The surface covered by this nanobody was formed from a loop near the target's N-terminus and a later stretch running from an acidic helical turn into a strand. It offered carboxylates, small hydrophobic patches and exposed backbone. The target was a CDP-alcohol phosphatidyltransferase from Eggerthellales, or possibly one domain of it. All structures and outcomes here were computed, so every statement about binding is a prediction from a modelled interface and not a measurement.

Target sequence: MGRQSDEALKLADIDELIHYLMQNHSAYMQWSEVTYYLTDANDIYWRAQNTNELNEKGHFVDCSELIASIREFVDLPFMEGNRSIRDVFDEATFYASVKIDGQGTPVPVI

Starting nanobody: DVQLQESGGGLVQAGGSLRLSCAASGSIDSLVKMGWWRQAPGKEREFVARINFRGSIKLADSVKGRFTISIDSAENTLALQMNRLKPEDTAVYYCFAVKSGQYWGQGTQVTVSS

Modelled complex:
């Protein structure tokens, strides 16, 4: 697990987010002053984690159920007001997950 | 960094119109999206409208048919035309933009009286 990139992702619509997640396996979504970590689990399930909550080991806490279909995942209503990623897409800001390499340069987490 | 400055807020009677403007310090063409949020007293900030880097527009259901969002590229400004205003539109209206992160203006008060 990396950290949030400095630059926001240029995603025009929900289909571009789906494509991005399928290729990159994770992204950060900032909405309503909460930053969520959207990620797969072992290439099998998708989930959202609230980055404002850490467990005892410093890992983000799940705030959605696990779901295998990315298309069902973006329609999963796990946020306040029974809102899904699709519902908030136009209100949210997305960022890549990056790690710092041995040269101190941010690179994608793969 | 992007600096945003709103103008055009004020007091208006129900059924009236108001036009908000937002001046941006950098080229609007470089932004991922730009738009408007609002916050009424005692309520959470709520989405109003945005235009993205491909020119696609989204409006909240509560304002569709009444509000229009547009960009003036020559003036490097974002506008929100608000028609048929209702008391429930009373709020502070914030311009926002996304580039390296989220950037917000200071807000402009809109008050709609009965």
């Amino acid at each position: 697990m990396g950290r949030q990139s400095d630059e926001a992702l240029k995603l025009a619509d929900i289909d571009e987010l789906i494509h991005y997640l399928m290729q990159n396996h994770s992204a950060y979504m900032q909405w309503s002053e909460v930053t969520y970590y959207l990620t797969d689990a072992n290439d099998i399930y998708w989930r959202a984690q609230n980055t404002n909550e850490l467990n005892e080991k410093g890992h983000f806490v799940d705030c959605s159920e696990l779901i295998a279909s990315i298309r069902e995942f973006v329609d999963l209503p796990f946020m306040e007001g029974n809102r899904s990623i699709r519902d908030v897409f136009d209100e949210a800001t997305f960022y890549a997950s990056v790690k710092i390499d041995g040269q101190g340069t941010p690179v994608p987490v793969i | 960094d992007v600096q945003l400055q709103e103008s055009g807020g004020g007091l208006v009677q129900a059924g009236g119109s108001l036009r908000l403007s937002c001046a941006a310090s950098g080229s609007i063409d470089s932004l991922v999206k730009m738009g408007w949020w609002r916050q009424a007293p005692g309520k959470e900030r709520e989405f109003v409208a945005r235009i993205n880097f491909r020119g696609s527009i989204k409006l909240a259901d509560s304002v569709k048919g009444r509000f229009t969002i547009s960009i003036d590229s020559a003036e490097n400004t974002l506008a929100l035309q608000m028609n048929r205003l209702k008391p429930e539109d009373t709020a502070v209206y914030y311009c926002f933009a996304v580039k390296s992160g989220q950037y917000w203006g200071q807000g402009t008060q809109v008050t709609v009286s009965s």

Residues are numbered sequentially along each chain, without an antibody numbering scheme. In the starting complex, the nanobody's CDR1 lay against target Lys10, and its Lys33 hydrogen-bonded to the backbone of target Phe89, Asp90 and Ala92. CDR2 covered target Lys10 and Ala12 and formed salt bridges with Glu16 and Asp90. CDR3 met target Ala8 and Thr93, while the framework rested on Glu91. Each variant was made from the best design up to that point, the current lead, and compared with it.

Were the binder to take on G101T, the predicted result would be a loss of binding. Gly101, in CDR3, had only grazed target Tyr95, and the threonine variant could not be placed reliably on the target. So light an original contact did not explain the loss, and the starting design remained the current lead.

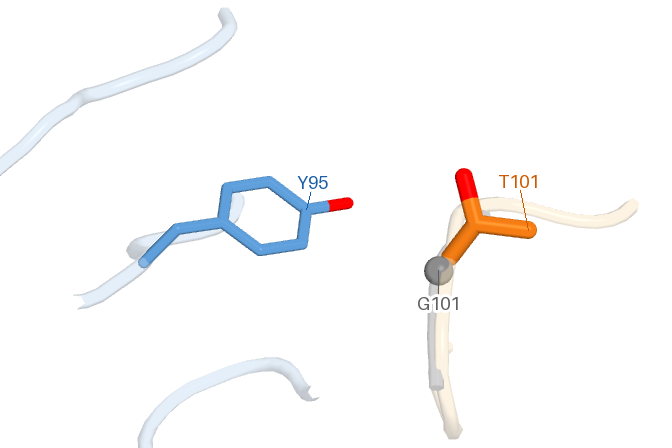
The G101T change beside target Tyr95, with the old side chain in gray, the new one in orange and target residues in blue. In every panel, a dashed line is a polar contact in that particular model; the text goes by what most predictions agree on, which may be fewer bonds.

Following R50K, G101V and Q102N, modelled binding was reduced, and the position of the nanobody became uncertain. Arg50 in CDR2 had formed a salt bridge with target Asp90, and Gln102 in CDR3 had hydrogen-bonded to target Thr93. Lysine keeps the charge and asparagine the amide, but both are shorter and may have fallen short of those partners. Their effects could not be separated from that of valine at 101.

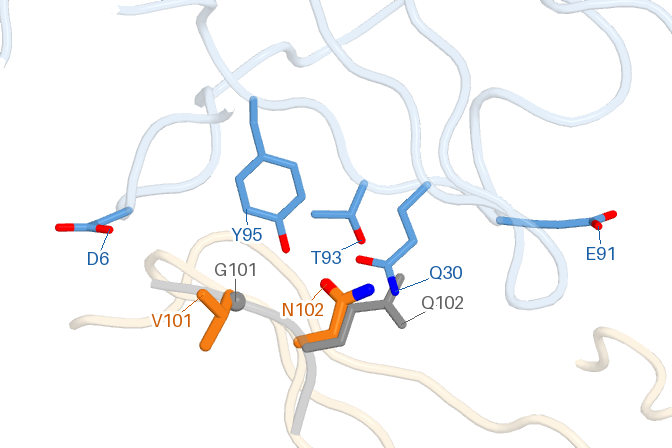
Q102N and G101V laid onto the earlier design's pose, near target Asp6, Gln30, Glu91, Thr93 and Tyr95.

With S30P in place, the target was predicted to be engaged less well than by the current lead. Ser30 in CDR1 had made only glancing contact with target Lys10, and no dependable complex emerged with proline. Proline removes a backbone NH and restricts the chain, so the cost may have lain in the shape of the loop.

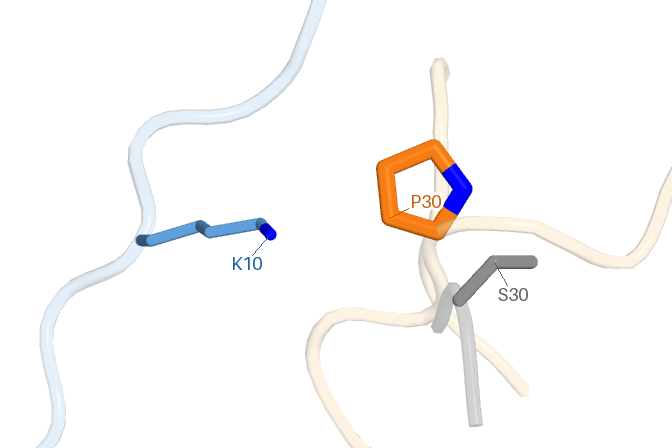
The S30P change next to target Lys10.

For predicted binding, the pairing of F53W and S100I was detrimental. Phe53 in CDR2 had rested against target Lys10 and Ala12, whereas Ser100 in CDR3 had lain loosely beside target Asp6, Glu7, Ala8 and Tyr95. The variant had no trustworthy placement. The larger indole may have fitted poorly, or isoleucine may have been ill suited to an acidic neighborhood.

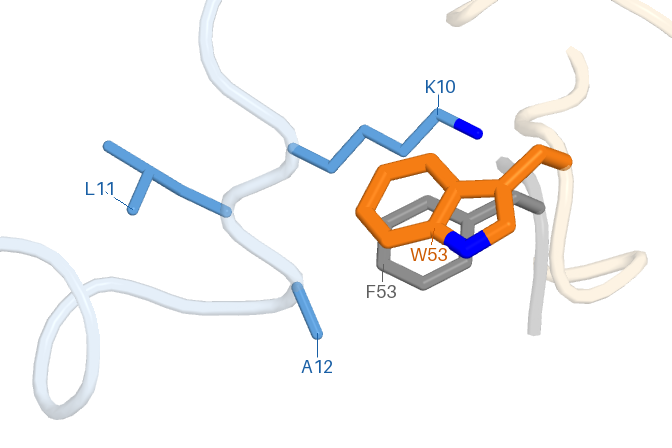
The F53W change beside target Lys10, Leu11 and Ala12.

Combining N52G, S100I and Q102I gave a computed loss of binding. Asn52 in CDR2 had hydrogen-bonded to the backbone of target Ala12, as Gln102 had to target Thr93. Neither glycine nor isoleucine has a side chain able to make such a bond. That was a plausible cause, although the complex was too uncertain to confirm it.

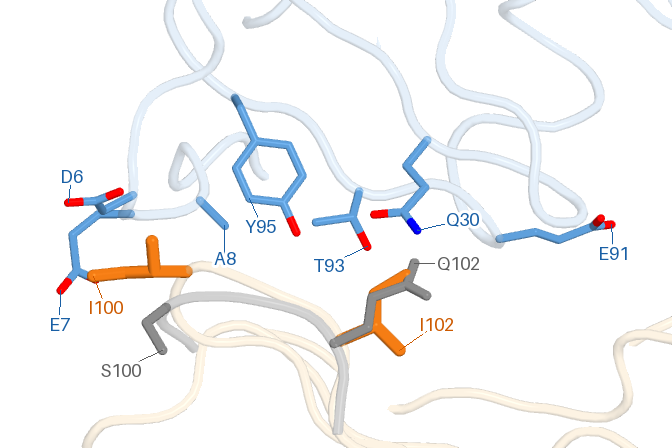
Q102I and S100I laid onto the earlier design's pose, near target residues including Glu7, Ala8, Glu91 and Thr93.

After S30N, N52G and S100T, binding was expected to be weaker, and the model did not settle on a binding position. The two serines had been marginal at the interface, and their replacements were still polar. Removing the Asn52 amide from target Ala12 was the most evident chemical loss, but it was not tested alone.

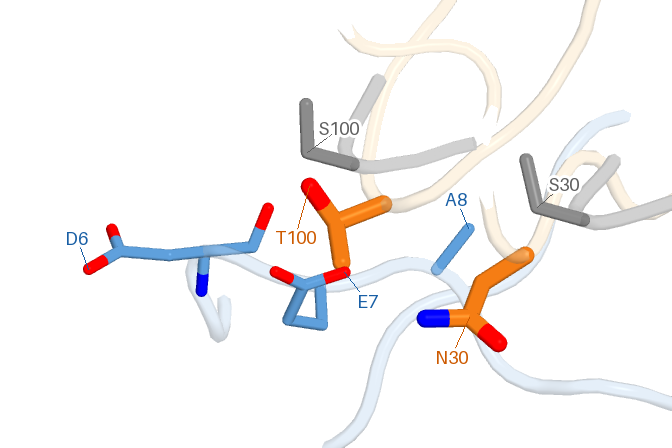
S100T and S30N laid onto the earlier design's pose, with target Asp6, Glu7 and Ala8.

Carrying V32Q and S100R, the nanobody engaged the target less well in the model than the current lead did. Val32 in CDR1 had lain against target Lys10, whose long aliphatic stem can suit a hydrophobic partner better than a polar one. Arginine at 100 might have paired with target Asp6 or Glu7, but no reliable complex was obtained to show this. Nearby opposite charges did not guarantee a gain.

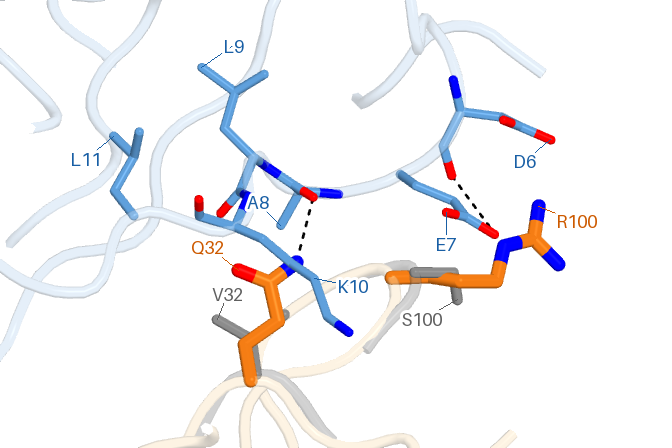
S100R and V32Q alongside the target loop from Asp6 to Leu11.

Together, N52I and S100M were unfavorable for predicted binding and left the nanobody's placement unresolved. Both exchanged a polar side chain for a hydrophobic one, the first at the backbone of target Ala12 and the second near target Glu7 and Ala8. Covering polar groups without offering them hydrogen bonds is generally costly and may have been so here. The starting design was still the current lead.

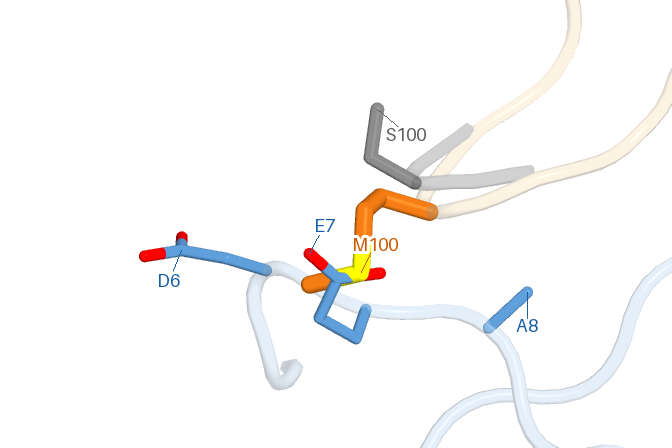
S100M laid onto the earlier design's pose, beside target Asp6, Glu7 and Ala8.

Were the binder to take on V32I, S56D and S100N, the computed result would be an improvement in binding. Ile32 kept valine's contact with target Lys10 and extended it to Ala8. Asn100 replaced the loose contacts of serine with hydrogen bonds to target Glu7 and the backbone of Ala8. Asp56 in CDR2 just brushed target Ala12, where serine had made no lasting contact.

Elsewhere, the nanobody's Lys58 traded packing against target Asp90 for a salt bridge, and its Gly101 backbone bonded to target Tyr95. Its Lys33 settled against Asp90 but lost the bond to Ala92, and its Phe47 left Glu91. Fuller packing and better polar pairing probably contributed, though no single change could be credited. All three were carried forward in the new lead.

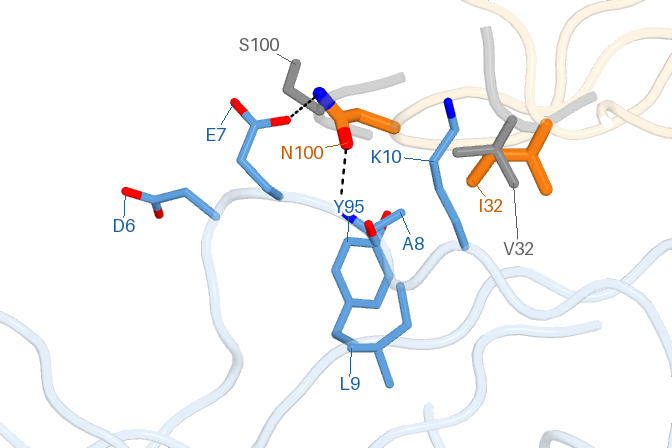
S100N and V32I beside target Asp6 to Lys10 and Tyr95.

Following F53G and F96L, predicted binding fell below that of the current lead. Phe53 had by now been covering target Lys10, Leu11 and Ala12, and Phe96, at the base of CDR3, had rested on target Glu91. Glycine removed one ring and leucine replaced the other with a smaller group. The variant could not be positioned with confidence, perhaps because of the lost packing surface.

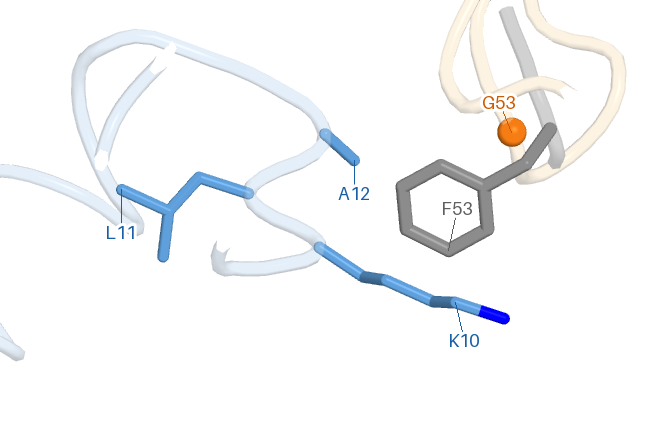
The F53G change at target Lys10, Leu11 and Ala12.

With F53L and D56G in place, modelled binding was far weaker than for the current lead, and no credible arrangement of the complex was found. Asp56 had scarcely reached target Ala12, whereas Phe53 had spanned Lys10 to Ala12. Leucine is hydrophobic but lacks a flat aromatic face, which may have mattered. Added loop flexibility from glycine was another possibility.

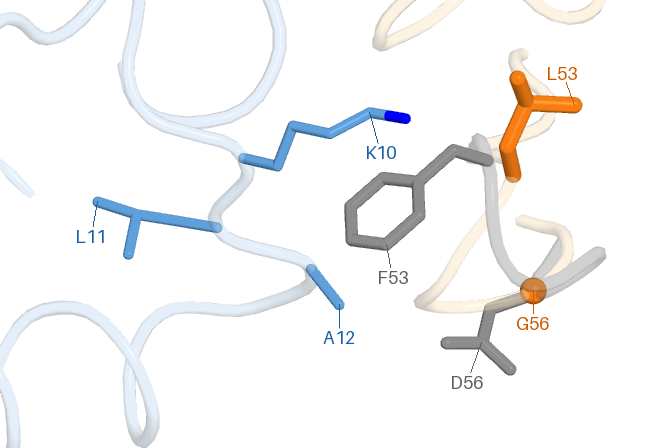
F53L and D56G laid onto the earlier design's pose, near target Lys10, Leu11 and Ala12.

For predicted binding, K33R was strongly beneficial. In the current lead, this CDR1 lysine had lain against target Asp90 and hydrogen-bonded to the backbone of Phe89. Arginine kept both contacts and added bonds to the backbone of target Leu11, Asp90 and Ala92. Its broad guanidinium group can donate hydrogen bonds in several directions, and it apparently tied the target's N-terminal loop and acidic turn to a single nanobody residue. The gain belonged to this change alone, and the variant became the current lead.

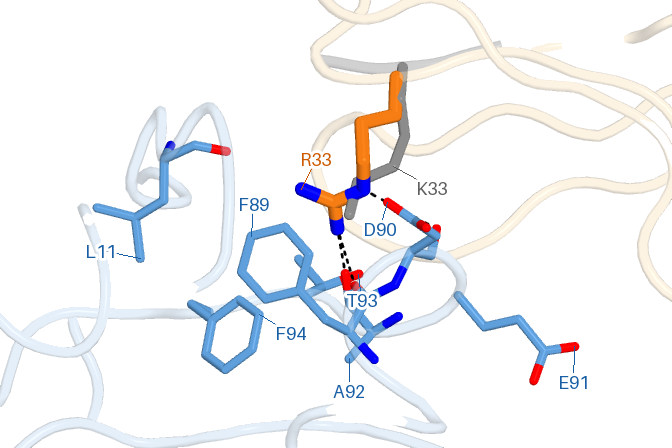
The K33R change among target Leu11 and Phe89 to Phe94.

Introducing F53T led to a large computed loss of binding, with no well-defined complex. Small, polar threonine could hardly cover target Lys10, Leu11 and Ala12 as the phenyl ring had. This variant isolated position 53, and it agreed with those containing tryptophan, glycine or leucine there. The patch appeared to favor the particular size and shape of phenylalanine.

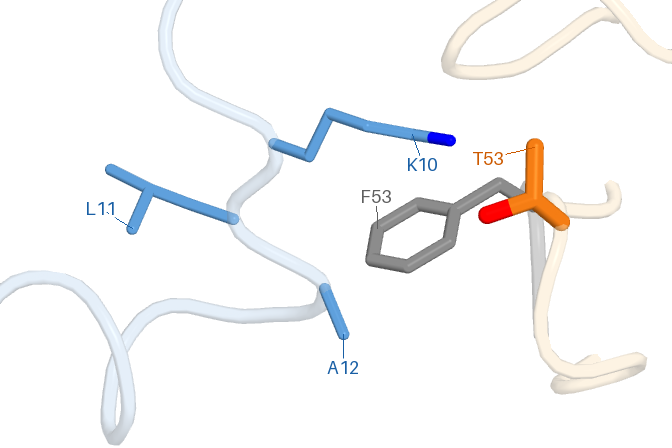
F53T laid onto the earlier design's pose, beside target Lys10, Leu11 and Ala12.

After F96Q and K99T, predicted binding was sharply reduced and the nanobody's orientation was in doubt. Phe96 had been in contact with target Glu91, while Lys99 in CDR3 had only skimmed target Ala8 and Thr93. Losing the ring may have cost packing, and losing a positive charge may have mattered against this acidic target. The two explanations could not be told apart.

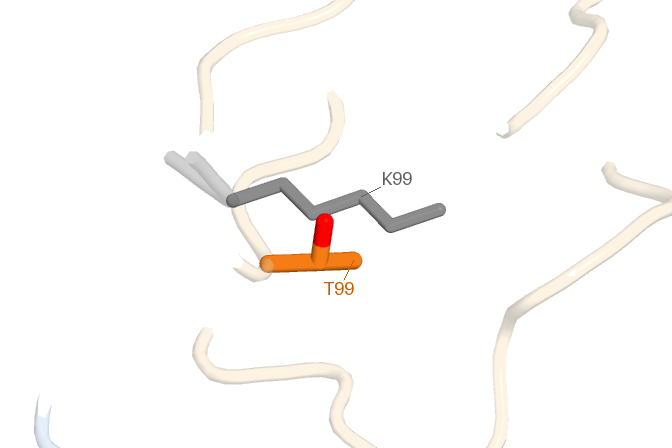
The K99T change, with no target residue close enough to be drawn.

With L31F and M34I in place, the target was predicted to be engaged better than by the current lead. Neither CDR1 position made sustained contact with the target before or after, so contacts did not explain the gain. The pair flanked Ile32 and Arg33 and may have helped to hold them in position. Both changes were kept in the new lead.

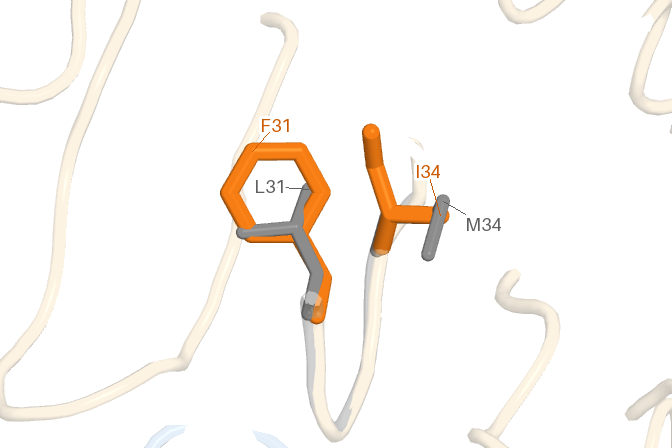
L31F and M34I, with no target residue close enough to be drawn.

For modelled binding, Q102W was detrimental. Gln102 had been hydrogen-bonding to target Thr93 and to the backbone of target Gln30 and Glu91. Tryptophan retained a bond to Thr93 and lay against Glu91, but gave up the bonds to backbone. Although the nanobody's Asn100 gained a backbone bond to target Tyr95, its Arg33 lost those to Leu11 and Phe89, and its Trp37 drew away from Asp90. The indole seemed a poor substitute for an amide that could both donate and accept, and the change was dropped.

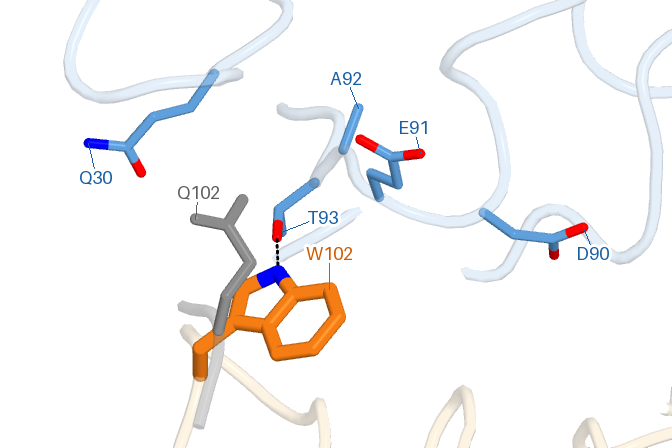
The Q102W change among target Gln30 and Asp90 to Thr93.

Were the binder to take on G101I, the result would be essentially no change in predicted binding. The backbone bond from Gly101 to target Tyr95 gave way to light contact with Thr93 and Tyr95, and the nanobody's Arg33 lost its bond to Leu11. In apparent compensation, its Asn100 backbone bonded to Tyr95, Gln102 gained a bond to target Gln30, and Trp104 met Glu91. A branched side chain could therefore be accommodated here, although threonine had fared worse in the starting design. The current lead was retained.

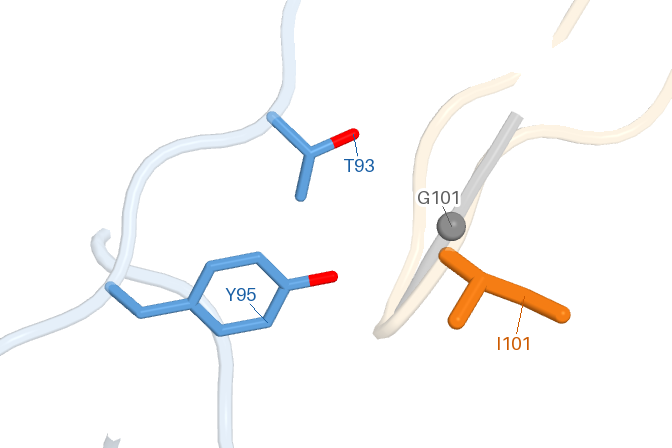
The G101I change beside target Thr93 and Tyr95.

The best design overall carried L31F, V32I, K33R, M34I, S56D and S100N. Its interface was modelled with confidence, and it was predicted to bind far better than the starting nanobody.

Final nanobody: DVQLQESGGGLVQAGGSLRLSCAASGSIDSFIRIGWWRQAPGKEREFVARINFRGDIKLADSVKGRFTISIDSAENTLALQMNRLKPEDTAVYYCFAVKNGQYWGQGTQVTVSS

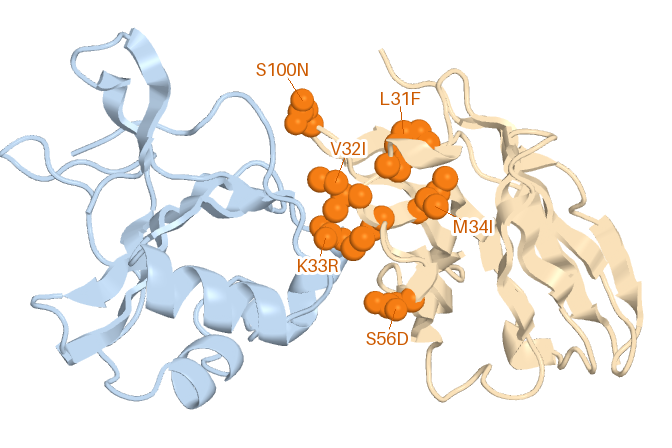
The whole final complex, with the target in pale blue, the nanobody in pale orange and side chains that differ from the start as orange spheres.

On this target, the predictions favored a binder that supplied hydrogen bonds to exposed backbone and packed closely around them. The clearest preferences were arginine at nanobody position 33, bridging target Leu11 and the Phe89 to Ala92 turn, and phenylalanine at 53, covering target Lys10 to Ala12. Glutamine at 102 suited the polar site around target Thr93. With less direct evidence, the predictions also favored amides at 52 and 100 for the backbone of target Ala12 and Ala8, an aliphatic side chain at 32 beside target Lys10, and Phe31 with Ile34 behind the interface. The nanobody's Arg50, Lys58 and Arg54 matched the charges of target Asp90 and Glu16, while its Trp37 and Phe96 lay against Glu91.

The predictions argued against replacing Phe53 or putting proline at 30. Variants that removed the Phe96 ring or exchanged the amides at 52 and 102 for other groups also had weaker modelled binding, though most carried additional changes. Position 101 offered no predicted gain from a larger side chain.